# Designing a minibinder for primosomal replication protein N

The target is primosomal replication protein N from a Gammaproteobacteria bacterium.

Target sequence: MAPGPRGVDQRAEDPQCNELVLTGQLLKPAEIRTTPAGIPIARFVLVHRSRRREAGQMREVECRMSVIASGEALTAGIAGWSPGTRLQVKGFLSRAGYRAPDMRVELHALNIQQR

Starting binder: SEELRELFDKLLDRLSSIDSEELRWWAILLRENLKYLINKYGSEEVAERIRKSGGEEAVEKLNEMSDEELREFFSKNGYEFMEELIRAFREASQ

The two are predicted to dock like this:
């Protein structure tokens, strides 16, 4: 989403804003692994579909977003989700790795709600 | 502590960037393991104990490996490597 001249960039009175809210359906069962310290980490993909007005025209939107969730609070119950489960994830974006293409990002979850 | 942080950051970035799903997982797991240690003991203490246990040299060696050598190392030793980091703190705390 590109902000207008007075939109999101002007709202960056907090210059370090990085917040994303995305709804979608679980593509495949989540992968879950646990660190030696006992911290569970889940990785999954959300498939988002919607219609949006852009420059005065309606368009269909589809994207797939890789999500990372860490800790027992965020990962509780994820193993029980089947493909197609509807989710809302709130969090922030980060690049997948230093050598990854700049456009490859992941959504780091701060809140997950089943819809 | 600055040098050690840079060494780990370099390793984590590299693991995340290699086209290998398993190495991406190891980057995620190692990062969370380090966050646990830092949260529990503080960043200066973590740096000191890792240095005293030889962990700085271990990470330097990993940073010099090829992509294939890294895959092999973490496939065989990933959890043990992370567990040894935690053990260094338990032993030093006694």

Every structure and every effect on binding described here is a computer prediction, not a measurement.

## Trial 1: I28R

The binder's Ile28, in helix 2, rests against target strand residues Ile41, Arg43 and Ile68. What happens with arginine there?

Result: Predicted affinity falls sharply from the baseline, here the starting binder. No reliable complex emerges, probably because a positive charge suits neither the greasy isoleucines nor the target's own arginine.

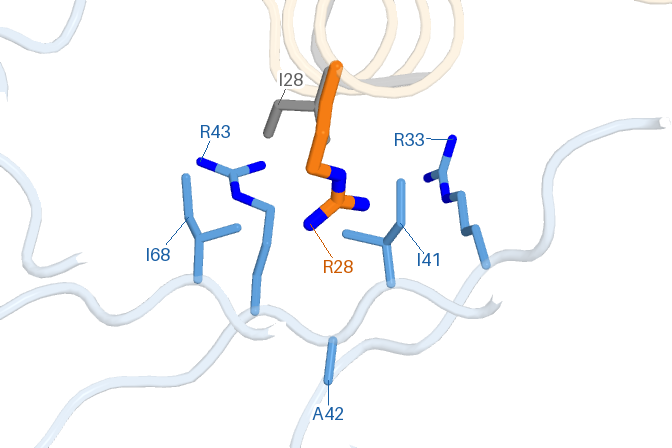
I28R laid onto the earlier pose near target Ile41, Arg43 and Ile68, with the old side chain gray, the new one orange and target residues blue. Dashes in these pictures mark polar contacts in a single prediction; a bond that most other predictions lack is treated as absent in the text.

## Trial 2: E22L/I86L

Binder Glu22 forms a salt bridge with target Arg33, while Ile86, in helix 5, touches the target's Pro36 and Ala37. How does leucine fare at both positions?

Result: There is a large fall in predicted affinity, and the binder's placement becomes uncertain. Leucine cannot form the salt bridge, though the altered shape at position 86 could also be responsible.

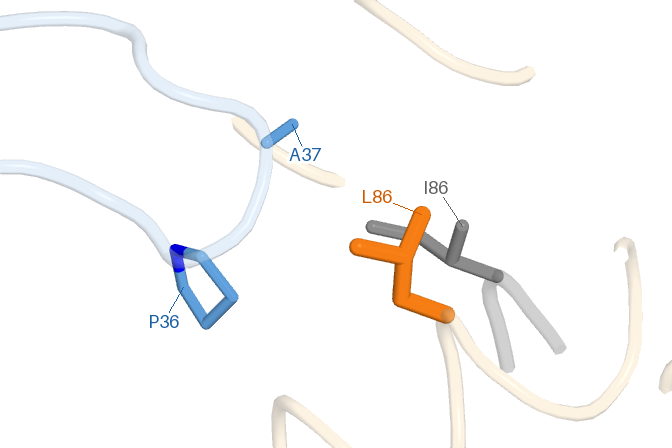
I86L beside target Pro36 and Ala37.

## Trial 3: S17A/R24M

Binder Ser17 hydrogen-bonds to the backbone of target Tyr98, and Arg24 sits near the similarly charged target Arg104. What does swapping in nonpolar side chains do?

Result: Predicted affinity falls. Ala17 touches target Tyr98 and Arg99, and Met24 meets target Ala96. These contacts may not repay the loss of polar groups, but the two mutations cannot be separated.

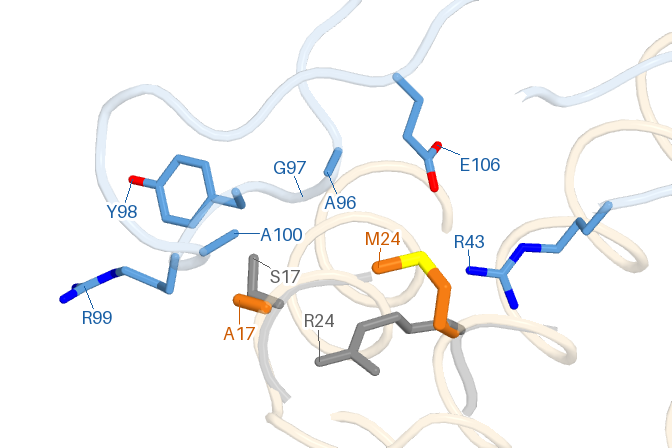
S17A/R24M with target Arg43, Glu106 and the loop from Ala96 to Ala100.

## Trial 4: N33Q/N63E

Binder Asn33 only grazes target Thr35, Pro36 and Ala37, and Asn63, in helix 4, has no lasting target contact. Do glutamine and glutamate make a difference?

Result: Predicted affinity rises, and this pair enters the baseline. Gln33 lies against target Thr35 and Pro36, hydrogen-bonding to Thr35 and the Ala37 backbone. Its extra carbon plausibly brings the amide within reach. Glu63 stays off the interface, although it may contribute indirectly.

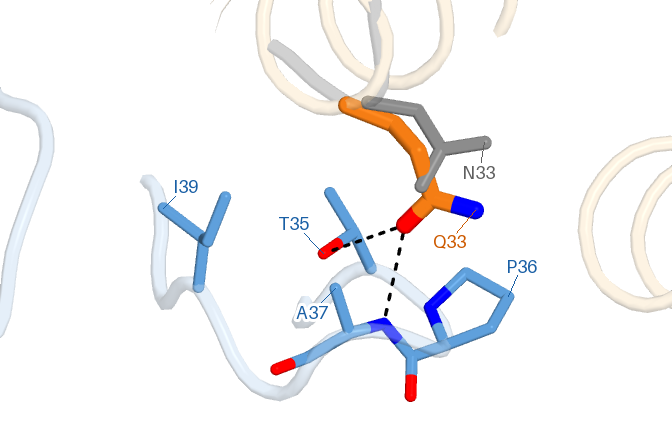
N33Q with target Thr35, Pro36, Ala37 and Ile39.

## Trial 5: R24W/L29K/E32Q

In the baseline, binder Arg24 bonds to the target's Ala96 backbone and pairs with its Glu106, despite nearby positive charges. Leu29 lies against target Arg33 and Thr35, and Glu32 against target Ile41. What if all three change?

Result: Predicted affinity falls steeply, leaving no dependable binding position. Tryptophan gives up the salt bridge and lysine brings positive charge toward target Arg33; either could be costly.

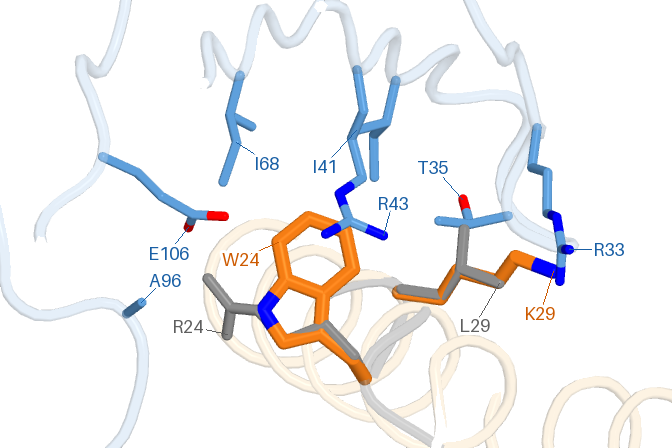
R24W/L29K laid onto the earlier pose near target Arg33, Thr35, Ala96 and Glu106.

## Trial 6: R24K/I28G

Binder Arg24 reaches target Ala96 and Glu106, while Ile28 covers target Ile41 and Arg43. How do lysine and glycine compare?

Result: A steep fall in predicted affinity follows, with no trustworthy complex. Lysine keeps the charge, so glycine is the likelier culprit: it removes a hydrophobic contact and tends to weaken helices.

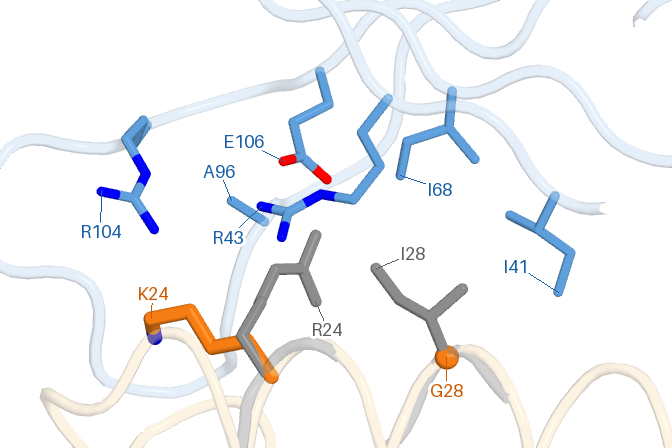
R24K/I28G laid onto the earlier pose near target Ile41, Arg43, Ile68 and Glu106.

## Trial 7: K40R

Binder Lys40, in helix 2, makes no persistent contact with the target. Does arginine change anything?

Result: Predicted affinity holds about level, and the baseline stays. Arg40 also remains clear of the target, though binder Glu32 now touches target Ser70.

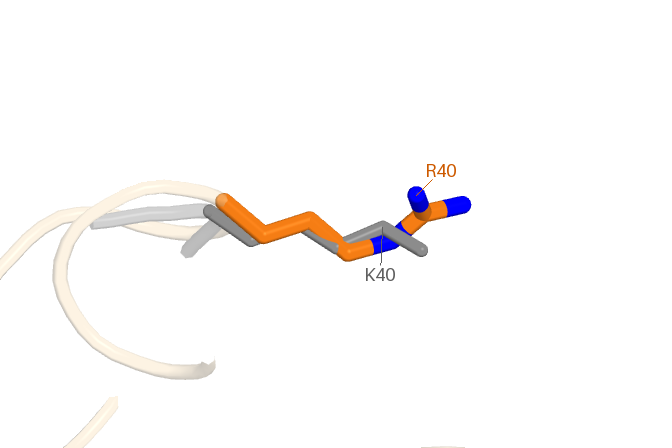
K40R, with no target residue close enough to draw.

## Trial 8: E21Y/K40R/I50V

Binder Glu21 forms a salt bridge with target Arg43, while Lys40 and Ile50 lie off the interface. What comes of combining tyrosine, arginine and valine?

Result: Predicted affinity rises, and all three mutations carry forward. Tyr21 leans on target Arg43 and hydrogen-bonds to target Glu31, a charge that glutamate would tend to repel. In helix 1, binder Asp13 gains bonds to the target's Tyr98 backbone and Arg99, and Ser16 to its Ala96 backbone. K40R alone was neutral, so tyrosine is a plausible cause, but I50V is never tested separately.

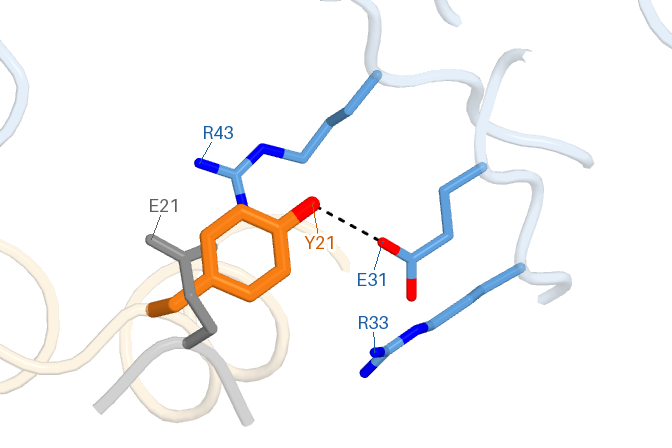
E21Y with target Glu31, Arg33 and Arg43.

## Trial 9: A58L

Binder Ala58 sits in helix 4, without a regular target partner. Does a larger side chain matter here?

Result: Predicted affinity is essentially unchanged, so alanine stays. Leu58 finds no partner either, and a new contact between binder Arg24 and target Arg43 brings no evident benefit.

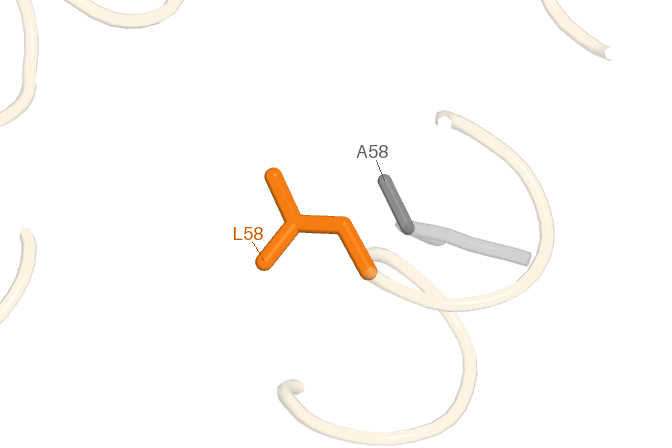
A58L, with no target residue in drawing range.

## Trial 10: S53D

Binder Ser53, in helix 3, is also away from the interface. What does a negative charge do there?

Result: Predicted affinity rises, and Asp53 joins the baseline without engaging the target. Elsewhere, binder Tyr21 settles against target Glu31, binder Glu22 no longer sits near that same acid, and Ser17 leaves target Ala100. These shifts do not clearly explain the gain.

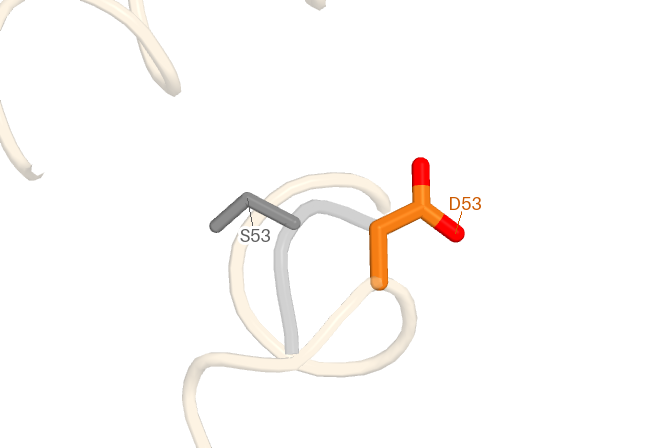
S53D, with the old binder laid onto the new pose and no target residue near enough to draw.

## Trial 11: D13N/Y36M

Binder Asp13 touches target Gly97, bonds to the Tyr98 backbone and forms a salt bridge with Arg99. Binder Tyr36 covers target Ala37 and Ile39. How do asparagine and methionine perform?

Result: Predicted affinity falls a long way. Asn13 merely brushes target Tyr98, and Met36 keeps only Ile39. Binder Arg14 and Ser16 also lose contacts with the target's Ala96–Arg99 stretch, suggesting that the acid helps hold helix 1 there, though the lost ring may matter too.

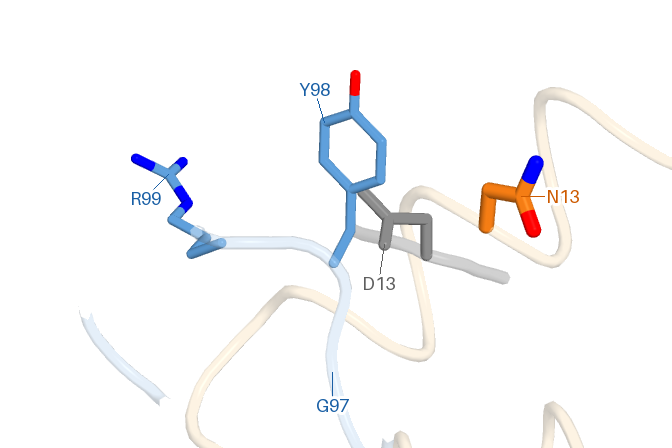
D13N with target Gly97, Tyr98 and Arg99.

## Trial 12: K10R/R24H/Y36F

Binder Lys10 has no stable target contact, Arg24 meets target Ala96 and Glu106, and Tyr36 lies over target Ala37 and Ile39. What is the effect of these fairly conservative swaps?

Result: Predicted affinity falls. Arg10 stays unengaged and Phe36 preserves the ring's contacts. His24 hydrogen-bonds to target Arg43 and Glu106 but gives up the salt bridge and the Ala96 contact, which may account for the decline.

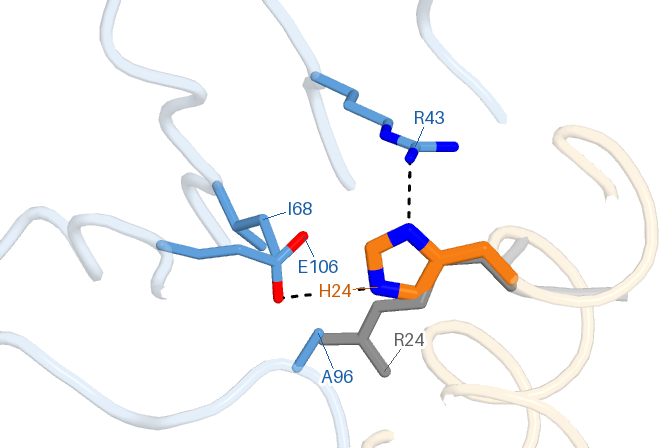
R24H with target Arg43, Ile68, Ala96 and Glu106.

## Trial 13: Y21E/L29I/I86S

Binder Tyr21 engages target Glu31 and Arg43, Leu29 meets target Arg33 and Thr35, and Ile86 touches target Pro36 and Ala37. What happens when glutamate returns alongside isoleucine and serine?

Result: The fall in predicted affinity is large. Ile29 keeps the same partners, but Ser86 loses touch with the target. Glu21 regains its salt bridge to target Arg43, while binder Asp13 loses its bonds to target Tyr98 and Arg99. Positions 21 and 86 therefore look the more likely causes.

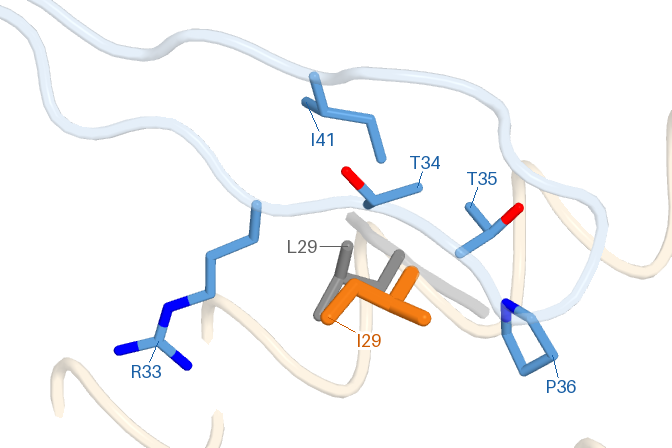
L29I with target Arg33, Thr35 and Ile41.

## Trial 14: E22S/Y36K/Y79R

Binder Glu22 pairs with target Arg33, Tyr36 covers target Ala37 and Ile39, and Tyr79 rests on target Pro36. How do serine and two basic residues fare?

Result: Predicted affinity falls heavily, and the complex cannot be placed with confidence. The mutations remove a salt bridge and put charges against nonpolar surfaces, any of which could hurt.

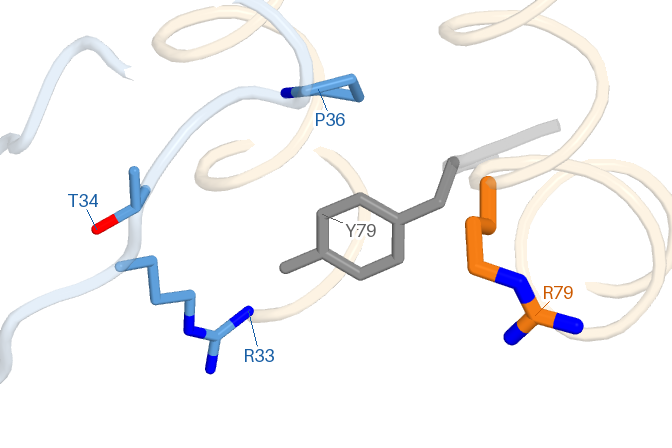
Y79R laid onto the earlier pose near target Arg33, Thr34 and Pro36.

## Trial 15: I18M/Q33F/Y79H

Binder Ile18 sits in a loop off the interface, Gln33 bonds to target Thr35 and the Ala37 backbone, and Tyr79 touches target Pro36. What do methionine, phenylalanine and histidine bring?

Result: Predicted affinity falls far below the baseline, with no convincing arrangement of the two proteins. Phenylalanine cannot reproduce glutamine's hydrogen bonds, and histidine offers the proline a smaller, more polar ring. Neither effect is isolated.

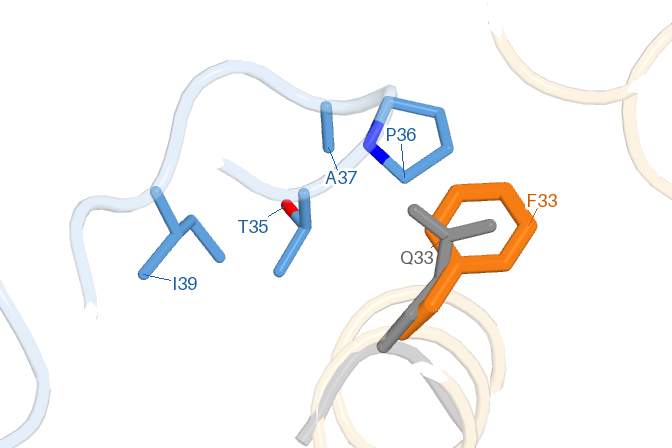
Q33F with target Thr35, Pro36, Ala37 and Ile39.

## Trial 16: Y21E/I86R

Binder Tyr21 spans target Glu31 and Arg43, and Ile86 sits against target Pro36 and Ala37. What if both become charged?

Result: Predicted affinity falls sharply. Arg86 retains isoleucine's partners and Glu21 pairs with target Arg43, but binder Asp13 and Arg14 lose their hold on target Arg99, as in trial 13. The repeat suggests that Tyr21 helps position helix 1, although both trials also change Ile86.

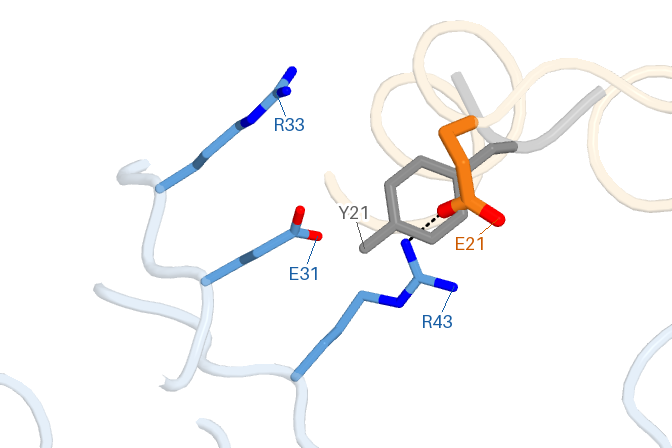
Y21E with target Glu31, Arg33 and Arg43.

## The final design

The best design is the baseline from trial 10, carrying E21Y/N33Q/K40R/I50V/S53D/N63E. Its predicted affinity is far above that of the starting binder, and its interface is modelled with confidence.

Final binder: SEELRELFDKLLDRLSSIDSYELRWWAILLREQLKYLINRYGSEEVAERVRKDGGEEAVEKLEEMSDEELREFFSKNGYEFMEELIRAFREASQ

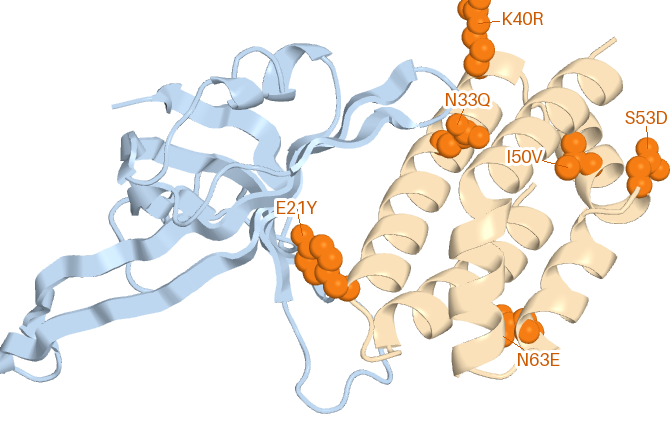
The final complex, with the target pale blue, the binder pale orange and side chains that differ from the start as orange spheres.

## What this target wants

The predictions favor a hydrophobic center on binder helix 2, with Trp25, Ile28 and Leu29 covering the target's strands around Arg33, Ile41 and Arg43. Ile28 has the most direct support; Trp25 was never varied.

Around that center, they favor polar groups that reach specific partners: binder Tyr21 for target Glu31, Glu22 for target Arg33, Arg24 for target Glu106, and Gln33 for target Thr35 and the Ala37 backbone. On helix 1, acidic Asp13 and the small hydroxyls of Ser16 and Ser17 suit the target's Ala96–Arg99 stretch. The target's Pro36, Ala37 and Ile39 appear to prefer aromatic or nonpolar cover from binder Tyr36, Tyr79 and Ile86.

The predictions argue against arginine at binder position 28, charges over those nonpolar patches, and giving up the salt bridges at positions 13, 22 and 24. Most of these lessons come from combined mutations, so they remain inferences about individual residues.